User: The target is a curlin associated repeat-containing protein from Halomonadaceae.

Target sequence: MSPKTQMIASTLLFIMASVVAQADTHLAYIEQVGDNHNARMIQEGNGLKASLYQEGDSSRAQFQQLGDHHTILGLDDGPALQSGYANWMLIDQTGERNQAFVSQQGLENAMSLTQHGNDNLTAVGQFGNFNTVDIQQYGNSNTANLQQTGHANQTNIIQMGESRLQLSQEGGLHIPEIVQHASNVIVQQWSAY

Starting binder: SKFYLDLDDSDEGNLRIILEDTEEGRKQVEKIIKKIKKDYDVDYEIESKDGSLYVFMSYEKKK

Model: All structures and binding changes here come from computational predictions of each variant's interface, not from measurements.

User: What does changing binder isoleucine 18 to asparagine do? It pairs backbones with target Ile186 and rests against it.

Model: Predicted affinity is about the same, so the parent stays. Asn18 loses the packing but keeps the backbone hydrogen bond, suggesting that strand pairing matters more here.

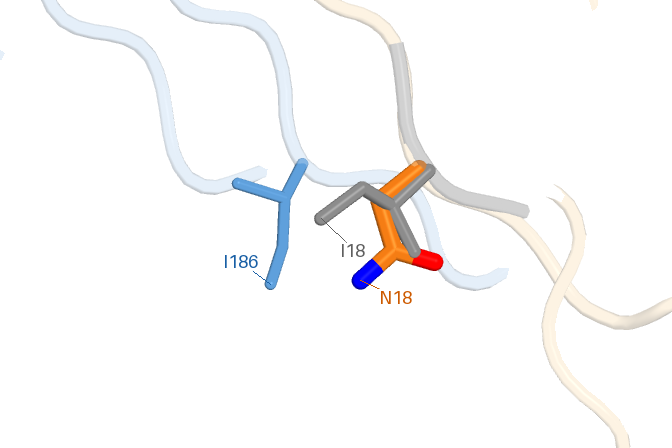
Isoleucine 18 to asparagine beside target Ile186, with the old side chain gray, the new one orange and the target blue. Only one of the repeated predictions is pictured each time, with dashes for its possible hydrogen bonds; the text follows the consensus of the predictions, so the two can differ.

User: What about aspartate 6 to leucine with leucine 15 to arginine? Binder Asp6 touches target Pro176 and pairs with Glu177; binder Leu15 lies against target Gln189.

Model: The mutant's predicted affinity is far lower. Position 6 keeps its pairing but leaves Pro176, the arginine shifts to target Val187, and binder Tyr59 loses its hydrogen bond to Gln189. Either substitution could be responsible.

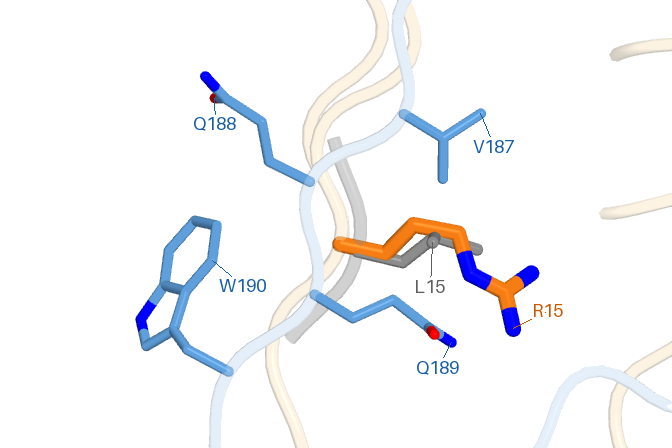
Leucine 15 to arginine near target Val187 and Gln189.

User: And phenylalanine 3 to valine? This first-strand ring contacts target Ile178 and Val185.

Model: Predicted affinity falls steeply. Valine reaches only Val185, and binder Leu5 and Asp6 also lose contacts. It is probably too small to cover this hydrophobic patch.

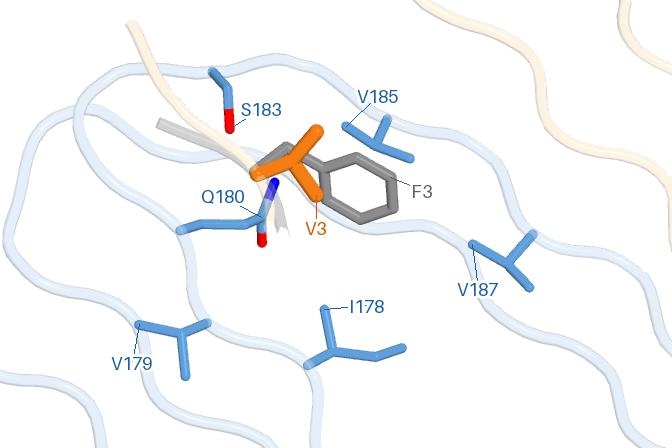
Phenylalanine 3 to valine near target Ile178 and Val185.

User: How about aspartate 9 to leucine with glycine 13 to tyrosine? The loop aspartate grazes target Leu173 and His174, and the glycine skims target Trp190 through Ala192.

Model: Predicted affinity is much lower, and the binder has no reliable placement. Crowding or altered loop geometry is plausible, but neither substitution can be singled out.

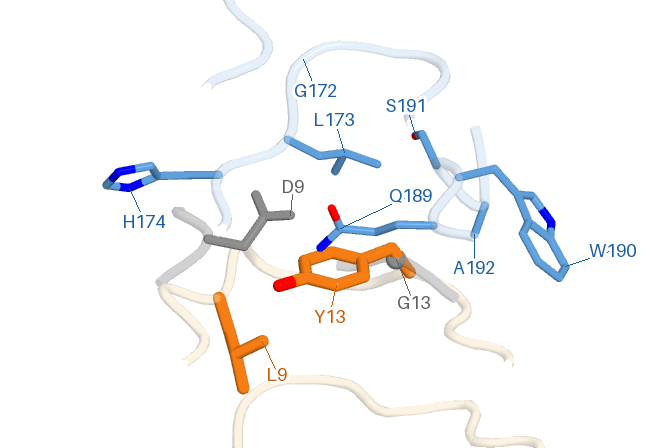
Aspartate 9 to leucine and glycine 13 to tyrosine, with target Leu173, His174 and Trp190.

User: What happens with aspartate 6 to serine plus serine 52 to leucine? The aspartate meets target Pro176 and Glu177, while binder Ser52, in the fourth strand, has no consistent target contact.

Model: Predicted affinity is higher, and this mutant becomes the parent. Ser6 gives up Pro176 but keeps the pairing and adds a hydrogen bond to Glu177's backbone. Leu52 makes no steady contact. The added bond may help, though an effect of leucine on the binder's fold cannot be excluded.

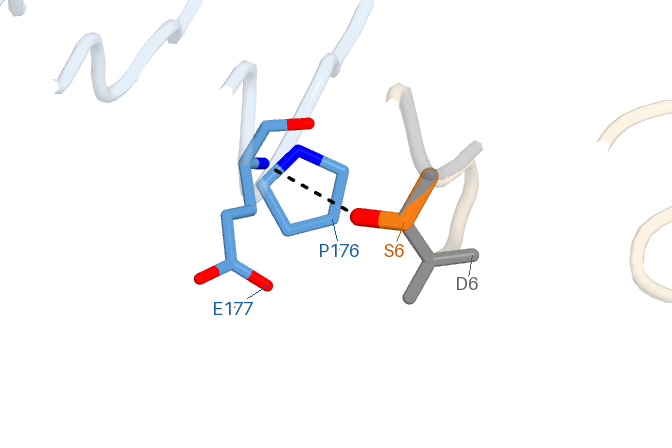
Aspartate 6 to serine beside target Pro176 and Glu177.

User: And leucine 5 to valine? It sits in the first strand against target Ile175, Ile178 and Val187.

Model: This gives far lower predicted affinity. Of the three contacts, valine retains only Ile178, so the patch appears to need a longer side chain.

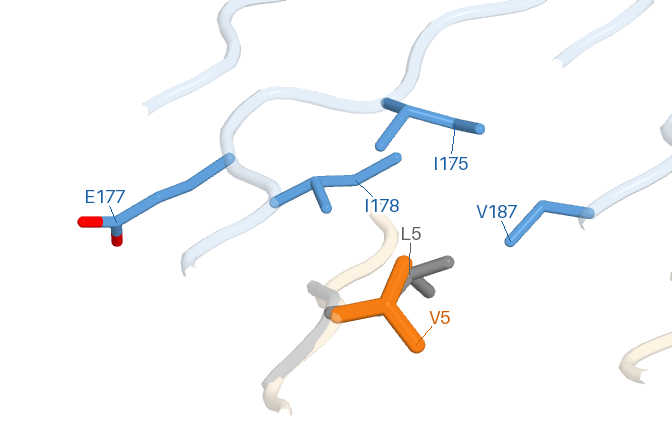
Leucine 5 to valine among target Ile175, Ile178 and Val187.

User: What does leucine 15 to arginine do alone, at that second-strand contact with target Gln189?

Model: It is enough to lower predicted affinity sharply. Arginine only brushes the target, and binder Tyr59 again loses its bond to Gln189. Binder Asp8 and Ser10 also lose their contacts with target Pro176 and His174, respectively. A long, charged side chain probably fits poorly here and unsettles its neighbors.

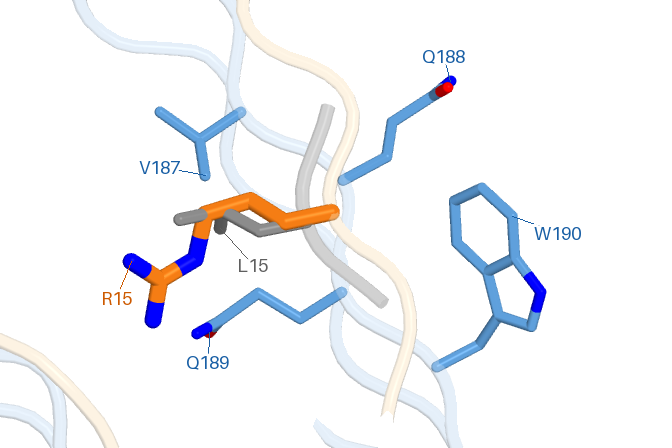
Leucine 15 to arginine alongside target Val187 through Trp190.

User: How about asparagine 14 to leucine with leucine 15 to glutamate? The asparagine pairs with and leans on target Trp190, next to the leucine's Gln189 contact.

Model: Predicted affinity drops greatly, with no dependable bound arrangement. That fits a dislike of charge at position 15, although the substitution at 14 may contribute.

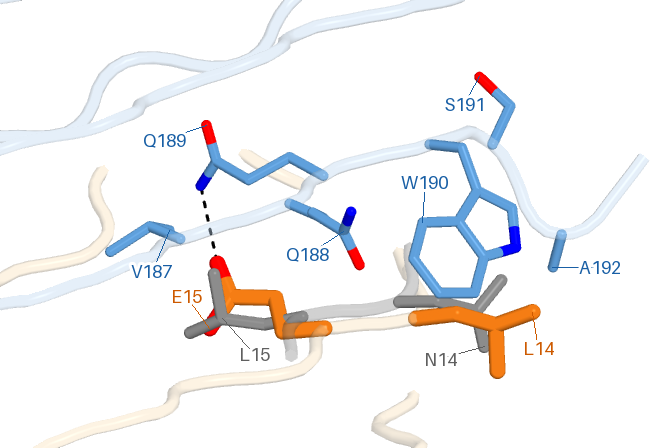
Asparagine 14 to leucine and leucine 15 to glutamate near target Gln189 and Trp190.

User: And phenylalanine 3 to isoleucine? In this parent, the ring touches target Ile178, Val185 and Val187.

Model: The result is much lower predicted affinity. Isoleucine contacts target Gln180 and Val185 but misses Ile178 and Val187, and binder Leu5 loses target Ile175. As with valine, hydrophobicity seems insufficient without the ring's reach.

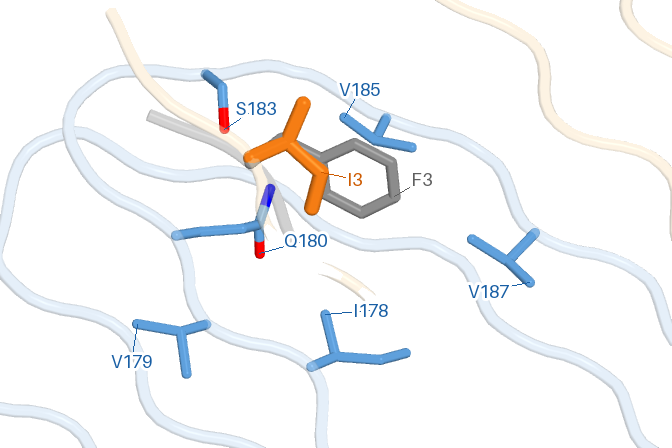
Phenylalanine 3 to isoleucine with target Ile178, Gln180, Val185 and Val187.

User: What about lysine 2 to glutamine with leucine 19 to tyrosine? The lysine touches target Val179, and its backbone bonds to His181 and Ser183. The leucine grazes target Asn184 and Val185.

Model: Predicted affinity is essentially unchanged, so neither is kept. Glutamine preserves the backbone bonds but loses Val179, while tyrosine settles against Ser183 and Val185. These changes may offset each other, or both may matter little.

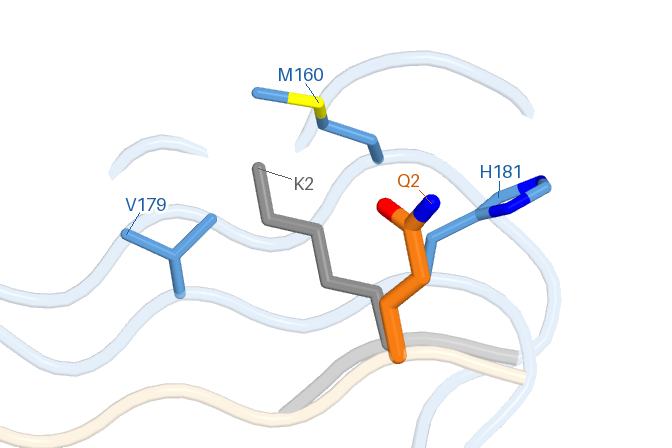
Lysine 2 to glutamine near target Val179 and His181.

User: And glycine 13 to lysine, where the binder's second strand skims target Trp190, Ser191 and Ala192?

Model: Predicted affinity is far lower, and no convincing complex emerges. Together with the earlier tyrosine mutant, this suggests a need for glycine's small size or unusual backbone angles.

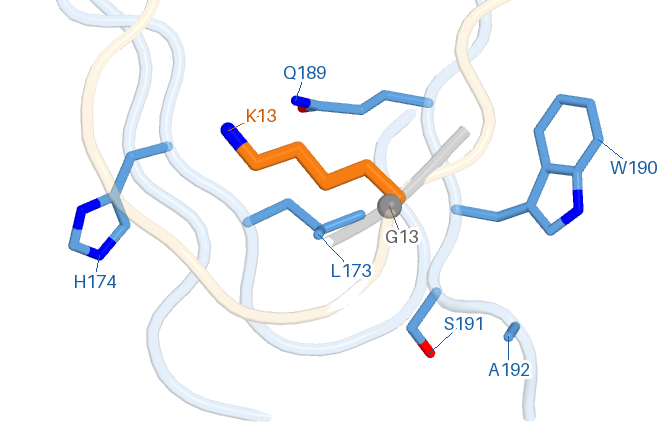
Glycine 13 to lysine with target Trp190, Ser191 and Ala192.

User: What does asparagine 14 to tyrosine do to the pairing and packing with target Trp190?

Model: Predicted affinity holds about level, and the parent stays. Tyrosine keeps both interactions and also reaches target Ser191 and Ala192. Extra contact there apparently adds little.

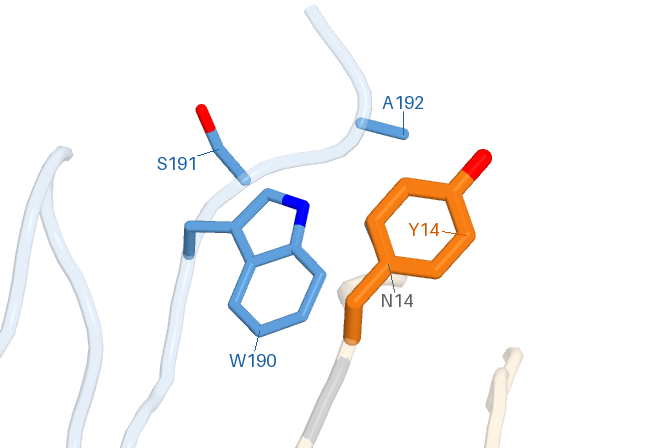
Asparagine 14 to tyrosine beside target Trp190 through Ala192.

User: How about lysine 2 to tyrosine, at the position touching target Val179 and bonding to His181 and Ser183?

Model: Higher predicted affinity makes this the new parent. Tyrosine has the same partners, so the contacts don't explain the gain. Its ring may cover Val179 better, or its preference for strands may steady the pairing.

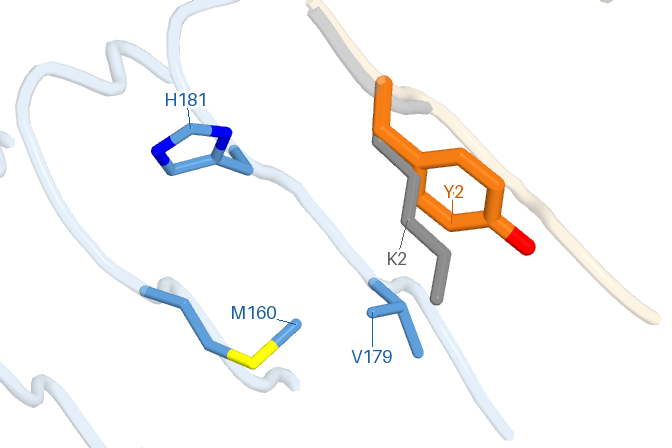
Lysine 2 to tyrosine near target Val179 and His181.

User: And leucine 5 to isoleucine with leucine 7 to methionine? The first contacts target Ile175, Ile178 and Val187; the second, in the loop, brushes target His174 through Pro176 and Gln189.

Model: Predicted affinity is lower. Isoleucine keeps all three partners and methionine remains peripheral, so the contacts offer no clear cause. Isoleucine's branching may fit less well, but methionine could also be responsible.

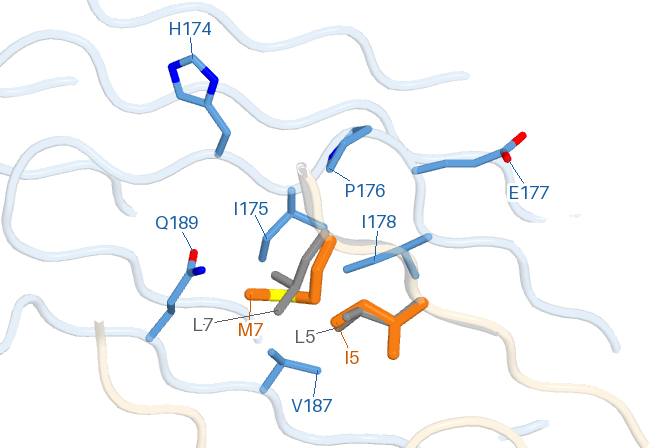
Leucine 5 to isoleucine and leucine 7 to methionine, with target Ile175, Pro176, Ile178 and Val187.

User: What about aspartate 8 to methionine with glutamate 20 to glutamine? The loop aspartate rests on target Pro176, and the glutamate hardly reaches target Asn184.

Model: This pair lowers predicted affinity. Methionine touches target His174 as well as Pro176, but binder Ser10 loses its bond to His174's backbone. Glutamine stays marginal. A disturbed loop is one possible cause, though the two effects aren't separated.

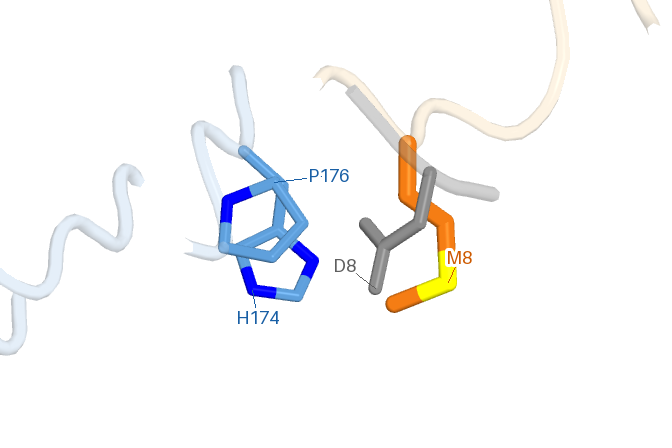
Aspartate 8 to methionine beside target His174 and Pro176.

User: And glutamate 12 to proline? This loop residue lies against target Ala192.

Model: Predicted affinity is higher, and the substitution is kept. Pro12 forms a backbone hydrogen bond with Ala192. Binder Ser10 lets go of target His174, but binder Asp8 gains backbone bonds to that histidine, and binder Asp9 meets target Leu173. Proline's rigidity probably favors a loop shape that suits both target segments.

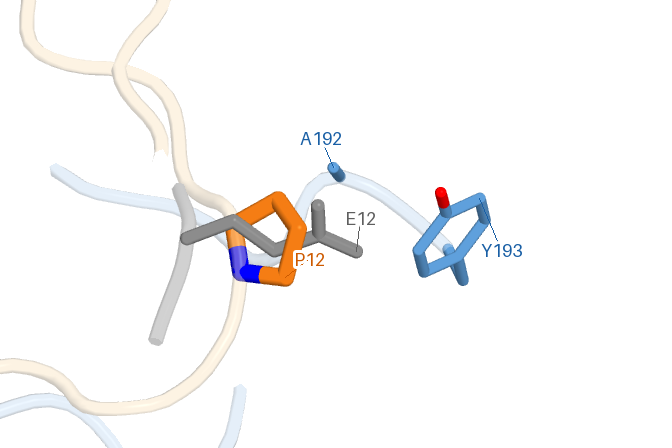
Glutamate 12 to proline near target Ala192 and Tyr193.

User: Which design is best overall?

Model: It combines lysine 2 to tyrosine, aspartate 6 to serine, glutamate 12 to proline and serine 52 to leucine. Its interface is confidently modelled, and its predicted affinity is far higher than the starting binder's.

Final binder: SYFYLSLDDSDPGNLRIILEDTEEGRKQVEKIIKKIKKDYDVDYEIESKDGLLYVFMSYEKKK

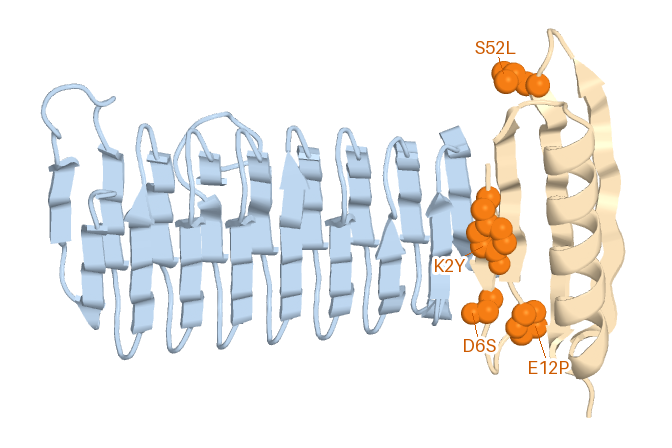
The final complex, with the target pale blue, the binder pale orange and the substituted side chains as orange spheres.

User: What does this target want from a binder?

Model: The predictions favor two strands that pair with the target's backbone: binder positions 2, 4 and 6 along target His181, Val179 and Glu177, and positions 14, 16 and 18 along target Trp190, Gln188 and Ile186. Binder Phe3 and Leu5 supply the hydrophobic reach to cover target Ile175, Ile178, Val185 and Val187, while binder Leu15 and Tyr59 meet target Gln189.

Elsewhere in the binder, they favor tyrosine at 2, proline at 12, glycine at 13, and serine at 6 together with leucine at 52. Positions 14 and 18 tolerate the single substitutions tried, which preserve backbone pairing. They argue against smaller side chains at 3 and 5, charge at 15 and bulk at 13, and, less certainly, against hydrophobic replacements for the loop aspartates at 8 and 9.